Engineer: The target is the BRCT domain of DNA ligase 1 from Opitutus terrae. The site is a helical surface with neighbouring loops, and the binder is a nanobody, numbered sequentially along its chain.

Target sequence: NSGSALAGKTFVLTGTLPTLTRDEATAQIEAAGGKVSSGVSKKTSYVLAGEEAGSKLEKARALAVPVIDEAEFLRLLSGG

Starting nanobody: EVQLVESGGGLVQPGGSLTLSCAASGFNSSNAVRAWYRQAPGKKRELVAYILNEHIIGYMKSVKGRFTISRDNAKNSVYLQMNSLRAEDTAVYYCAAELGPYEPTYWGQGTLVTVSS

This is the structural model for those sequences.
């Protein structure tokens, strides 16, 4: 049931993903029950980072928020 | 044991078409993300396309509109239809499966696609 694989999870997007625009990634996250926010906080579940990711990576590290790439995102979509 | 076997690679002229197939065994693919990657000589492996279901599909920018990923759950198989092929599409193509957040990525052995006049 992929419609709930990301339920309760909040994502921040940064950089350019290999296969998805920001809007497409948001749509897929929301289709799987997750949410996207503009800024990293302690409530953020994951930072999904592509190429040329910026200051959001530094904030993720400072707040101990996991940083994942698109392949790791696909694993989260799986098995849910 | 999880196994992924690619087929359908070969030599084709620019503008031509090929269909790659990936047959899987050892897992139920209904909740798996199935993907195609490629690796050209001297380049890093790159994600080409993936599919979970009809609503969750992705394509790298350079192949959108030319390649179509599809799946047949009854045969536990995925396909990559490649049209309007270009020289830069030359690579070894690998299928991959993501089975969940606690599983490794599973890889096939690869099938070579050569686009050359």

How do they meet?

Analyst: All structures here, and all verdicts on whether a change helps binding, come from computation rather than measurement. In the binder's CDR2, Y50 lies against target L20, Q28 and L74, hydrogen bonding to Q28. Binder V33 and E98 also touch L74, while framework K64 forms a salt bridge with target E24. Each design is compared with the baseline, the best so far.

Engineer: What about N to S at position 31 in CDR1, with G to E at position 100 in CDR3?

Analyst: The design is far inferior by the score. Binder N31 has a backbone hydrogen bond to target G79, and G100 only grazes the target. The variant cannot be placed reliably, so its contacts are unknown.

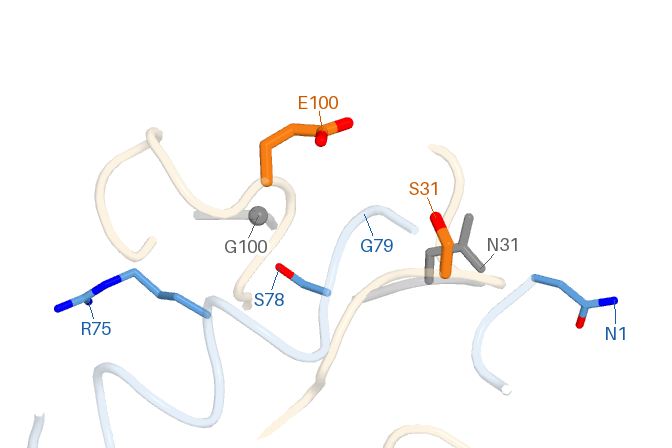
N to S at position 31 and G to E at position 100, with old side chains gray, new ones orange, and target residues including R75 and G79 blue. In every panel, a dashed line is a polar contact in that particular model; the text counts only contacts that most of the models share.

Engineer: And L to F at position 99 with P to A at position 101?

Analyst: That is predicted to be very damaging. Both original CDR3 residues merely brush the target near S78, yet no dependable pose remains. Losing proline may loosen the loop, though its effect is not isolated.

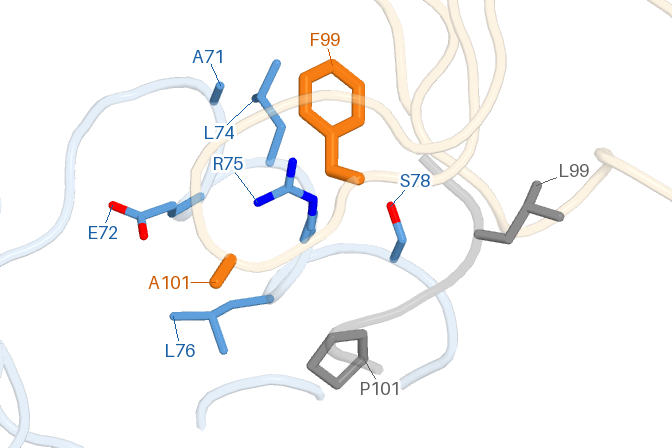
L to F at position 99 and P to A at position 101, overlaid on the baseline pose near target R75 and S78.

Engineer: Suppose P to A at position 101 comes with G to D at position 58, in CDR2.

Analyst: It underperforms badly in silico, with no convincing placement. Binder G58 sits beside target T19 and L20, where aspartate might be awkward, but the shared alanine could also be responsible.

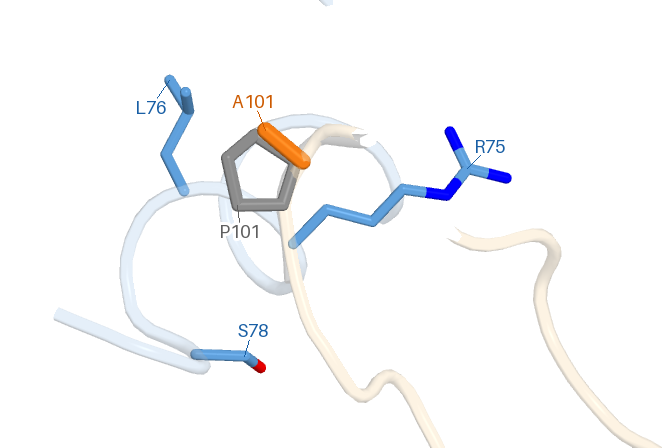
P to A at position 101, overlaid on the baseline pose near target R75, L76 and S78.

Engineer: How about E to P at position 98 and L to R at position 99, in CDR3?

Analyst: This design is superior by the score and becomes the baseline. Proline gives up the salt bridge to target R75 but keeps the packing against L74 and R75 and the backbone hydrogen bond to S78. Binder R99 hardly engages. Binder V33, L47 and I56 gain contacts with target L77, L74 and A31 respectively, while binder N31 and T105 lose hydrogen bonds and Y50 leaves target L20. A stiffer loop may favor nonpolar packing, but neither change can be credited alone.

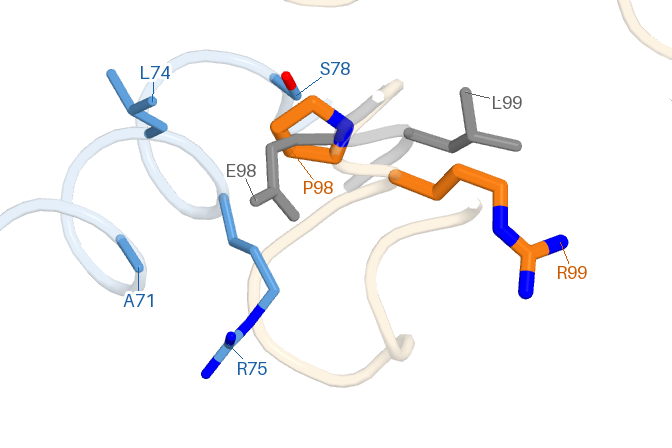
E to P at position 98 and L to R at position 99, with target L74, R75 and S78.

Engineer: In CDR2, what of Y to S at position 50 with N to Y at position 53?

Analyst: The pair is predicted to be severely damaging and leaves the pose uncertain. Binder Y50 rests on target L74 and hydrogen bonds to Q28, whereas N53 is peripheral. Serine is probably too short to do the tyrosine's work.

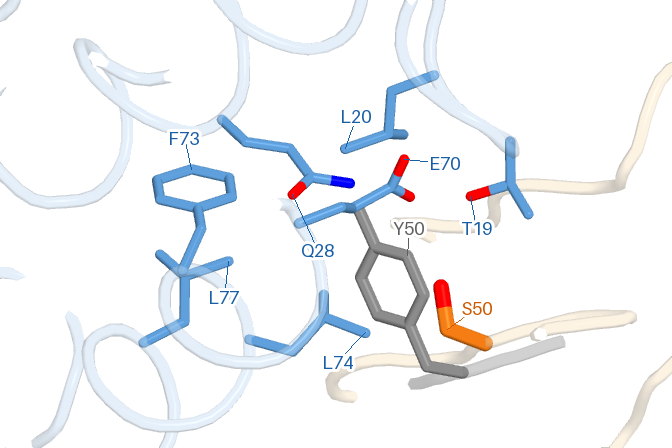
Y to S at position 50, with target L20, Q28 and L74.

Engineer: And L to S at position 52 with Y to Q at position 59, also in CDR2?

Analyst: By the score, it is much inferior. Binder L52 leans on target S2, and binder Y59 skims target T19. Both changes remove nonpolar surface, but without a trustworthy pose the cause stays open.

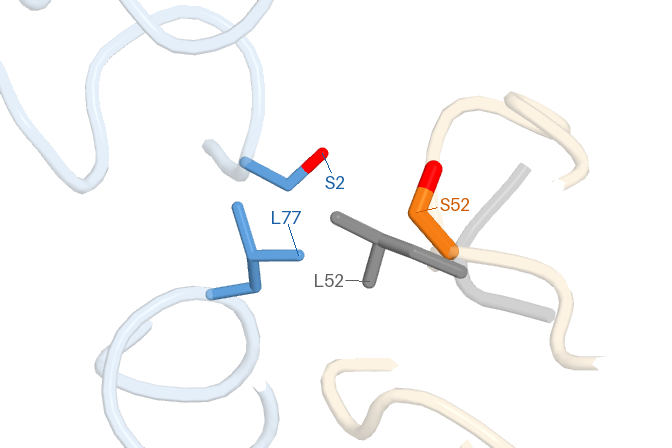
L to S at position 52, with target S2 and L77.

Engineer: What follows from I to T at position 56, in CDR2, and R to E at position 99?

Analyst: The design outperforms the baseline in silico, so both changes carry forward. The smaller threonine keeps contact with target Q28 but releases A31 and L77, and binder E99 stays marginal. New backbone hydrogen bonds link binder Y59 to target T19 and binder E103 to target R75, while Y50 shifts its packing from target Q28 to L20. CDR2 may settle differently, although the charge reversal could contribute too.

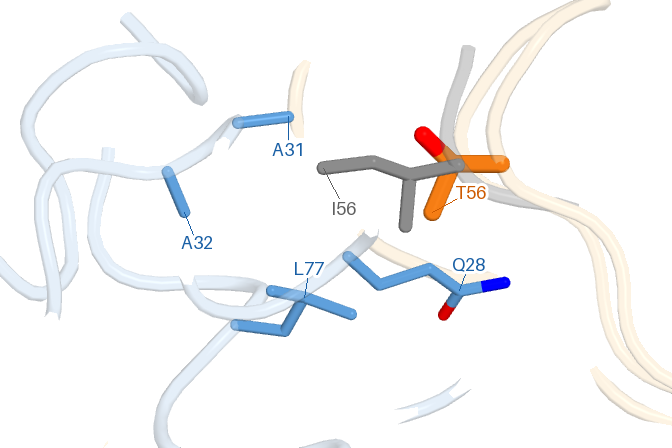
I to T at position 56, with target Q28, A31 and L77.

Engineer: Take P to R at position 98 with E to G at position 103, in CDR3.

Analyst: It underperforms heavily in silico, and no reliable complex emerges. Both original residues contact target R75. Adding a positive charge and removing a negative one near that arginine is plausibly unfavorable.

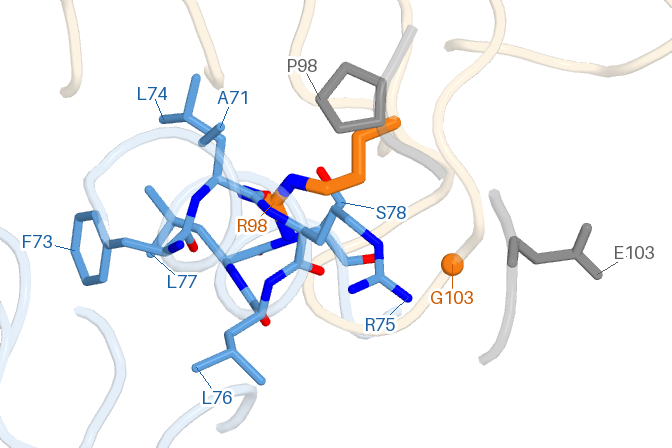
P to R at position 98 and E to G at position 103, overlaid on the baseline pose near target L74 and R75.

Engineer: What about Y to G at position 50 and Y to H at position 59?

Analyst: That is far inferior by the score, with its placement unresolved. Glycine removes the ring that spans target L20 and L74 and the hydroxyl that reaches Q28. Whether histidine preserves the backbone bond to target T19 is unknown.

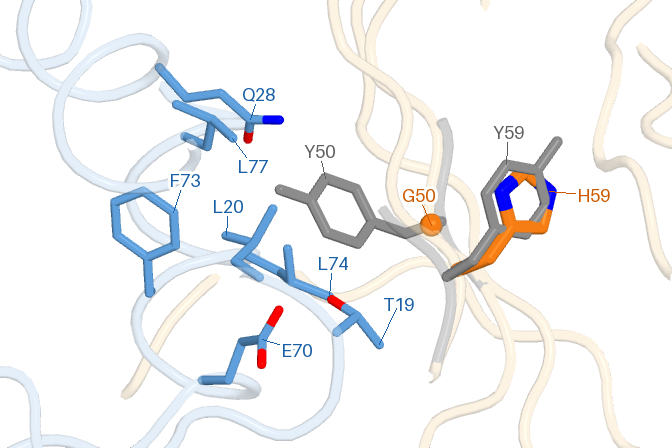
Y to G at position 50 and Y to H at position 59, overlaid on the baseline pose near target T19, Q28 and L74.

Engineer: And Y to V at position 59 with E to P at position 103?

Analyst: Together they are predicted to be highly damaging. Valine loses the backbone bond to target T19, although binder K64 gains a hydrogen bond there. Binder P103 makes no steady contact, and the backbone bonds from positions 101 and 103 to target R75 both disappear. Side chains can apparently matter by positioning the backbone.

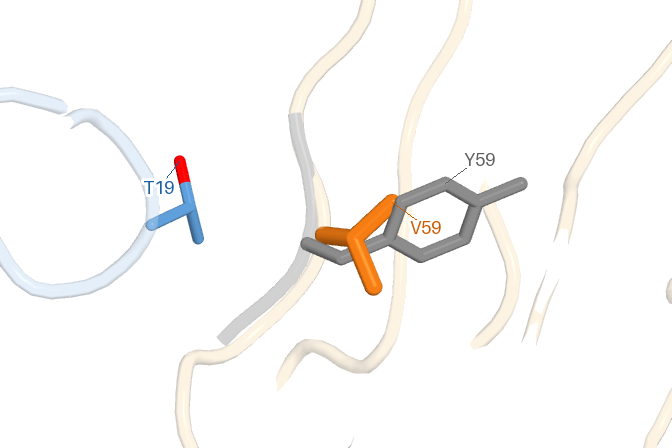
Y to V at position 59, with target T19.

Engineer: How does A to S at position 32, in CDR1, fare with G to T at position 100?

Analyst: It underperforms by a wide margin in silico. Before and after, both positions only graze target S78, with position 100 also near target R75. The contacts do not explain the result.

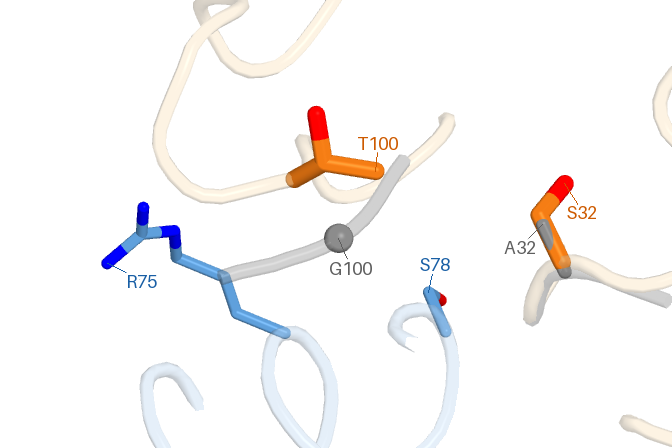
G to T at position 100 and A to S at position 32, with target R75 and S78.

Engineer: What of N to L at position 31 and G to N at position 58?

Analyst: The design is inferior by the score. Leucine gains packing against target N1, while asparagine hydrogen bonds to target T19 and E24 and rests against T19 and L20. Binder Y50 and G100 add contacts too. However, binder I57 and Y59 lose their backbone bonds to target Q28 and T19, which may be worth more than the additions.

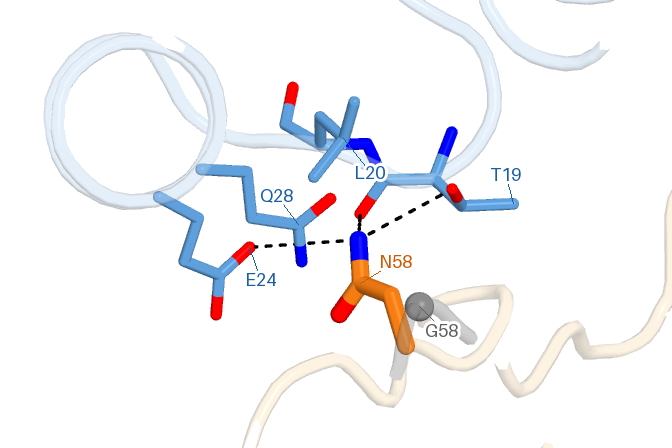
G to N at position 58, with target T19, L20 and E24.

Engineer: Suppose L to P at position 52 accompanies G to A at position 58.

Analyst: This is predicted to be very damaging, with no credible pose. Proline replaces the leucine touching target S2 and may distort CDR2. Even a methyl group might also crowd the approach to target T19 and L20.

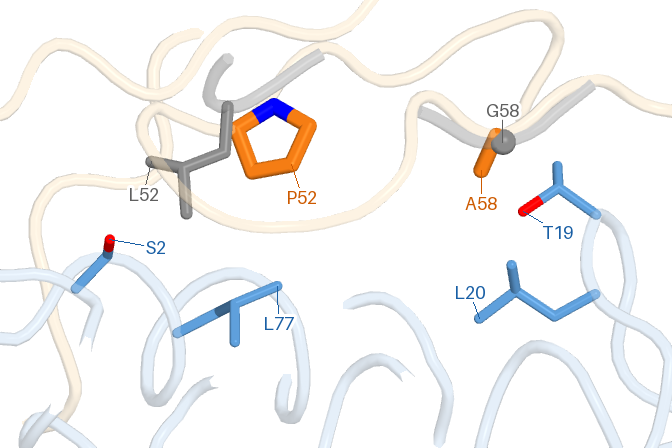
G to A at position 58 and L to P at position 52, overlaid on the baseline pose near target S2, T19 and L20.

Engineer: And Y to A at position 50 with T to V at position 56?

Analyst: In silico it underperforms sharply, and its position on the target is unclear. Valine removes a hydroxyl beside target Q28, and alanine lacks the reach to bridge target L20, Q28 and L74. Every small replacement for Y50 fares similarly, suggesting the ring matters, though each comes with another change.

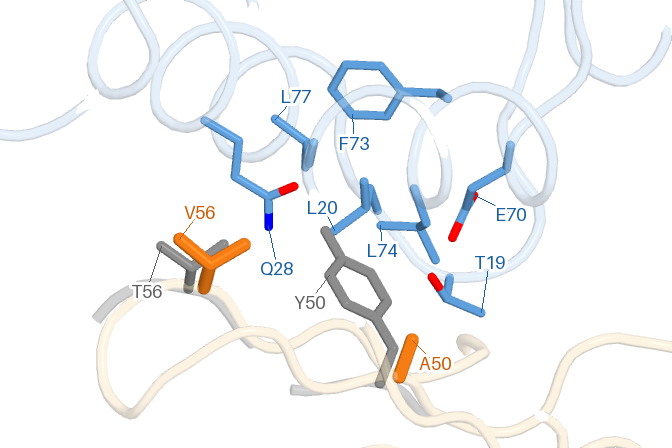
Y to A at position 50 and T to V at position 56, with target L20, Q28 and L74.

Engineer: What about T to I at position 56 with E to G at position 103?

Analyst: It is far inferior by the score. Isoleucine regains target A31 and L77, but binder Y59 loses its bond to target T19, and Y50 moves from target L20 back to Q28. Binder positions 101 and 103 lose their bonds to target R75. The restored packing seemingly cannot make up for those losses.

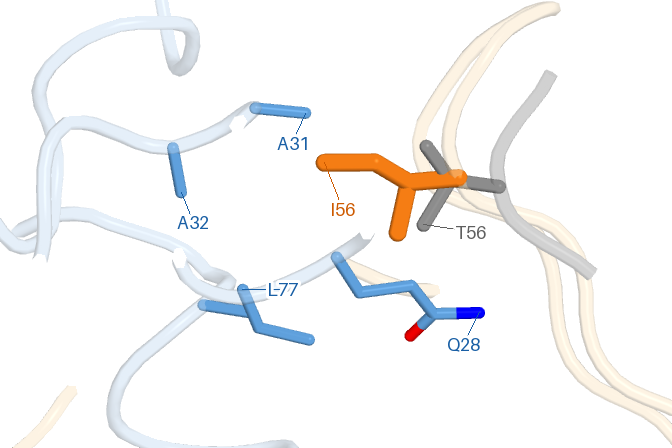
T to I at position 56, with target Q28, A31 and L77.

Engineer: How about T to K at position 56 and G to Q at position 58?

Analyst: The combination is predicted to be severely damaging and yields no firm pose. Long side chains replace compact ones facing target Q28, T19 and L20, so crowding is a reasonable guess.

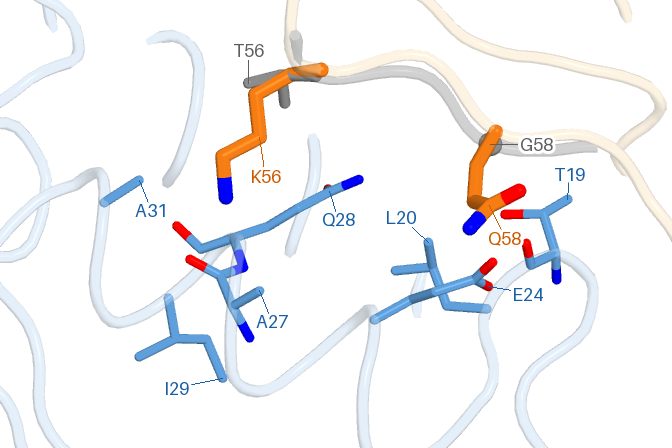
G to Q at position 58 and T to K at position 56, overlaid on the baseline pose near target T19, L20 and Q28.

Engineer: And T to P at position 56 with P to R at position 98?

Analyst: By the score it is greatly inferior, and its contacts cannot be assigned. Proline could bend the binder's backbone beside target Q28, while arginine again puts positive charge near target R75.

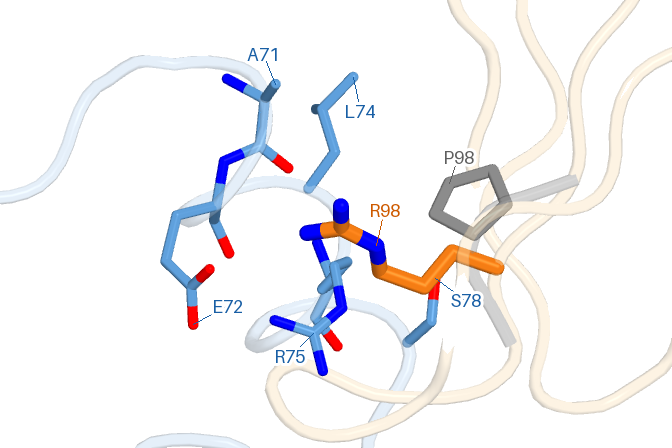
P to R at position 98, overlaid on the baseline pose near target L74, R75 and S78.

Engineer: What happens with V to W at position 33, in CDR1, and G to E at position 100?

Analyst: The design underperforms drastically in silico, without a dependable placement. Binder V33 fits against target L74 and L77, with a backbone bond to S78, and tryptophan may be too bulky there. Yet every design replacing binder G100 also fares badly, so either change could be the cause.

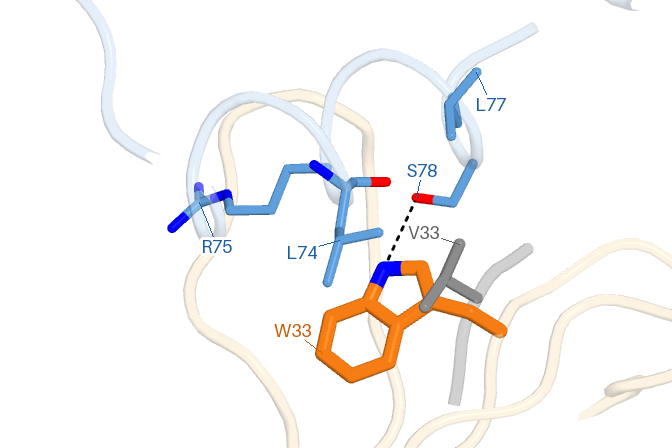
V to W at position 33, with target L74, L77 and S78.

Engineer: Which design is best overall?

Analyst: The one carrying I to T at position 56, E to P at position 98 and L to E at position 99. It is far superior to the start by the score, and its predicted interface is moderately confident.

Its sequence: EVQLVESGGGLVQPGGSLTLSCAASGFNSSNAVRAWYRQAPGKKRELVAYILNEHTIGYMKSVKGRFTISRDNAKNSVYLQMNSLRAEDTAVYYCAAPEGPYEPTYWGQGTLVTVSS

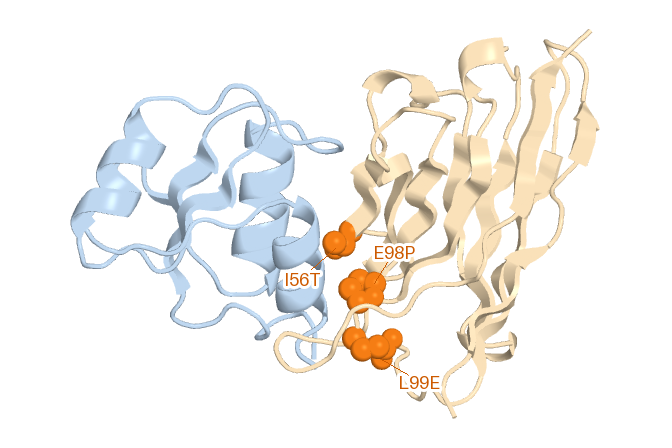
The whole final complex, with the target pale blue, the binder pale orange and side chains that differ from the start as orange spheres.

Engineer: So what does this target want from a binder?

Analyst: The predictions favor nonpolar packing around target L74, supplied by binder V33, L47, Y50 and P98. Tyrosine suits position 50 because it also reaches target L20 and hydrogen bonds to Q28. Compact threonine at 56, leucine at 52 against target S2, and lysine at 64 opposite target E24 complete the side-chain contacts.

They also favor keeping the backbone hydrogen bonds: binder V33 and P98 to target S78, I57 to target Q28, Y59 to target T19, and P101 and E103 to target R75. Extra side-chain contacts are no sure substitute. The predictions argue against shrinking Y50, replacing the glycines at 58 and 100, or placing tryptophan at 33 or arginine at 98. Because the changes come in pairs, each of these preferences remains an inference.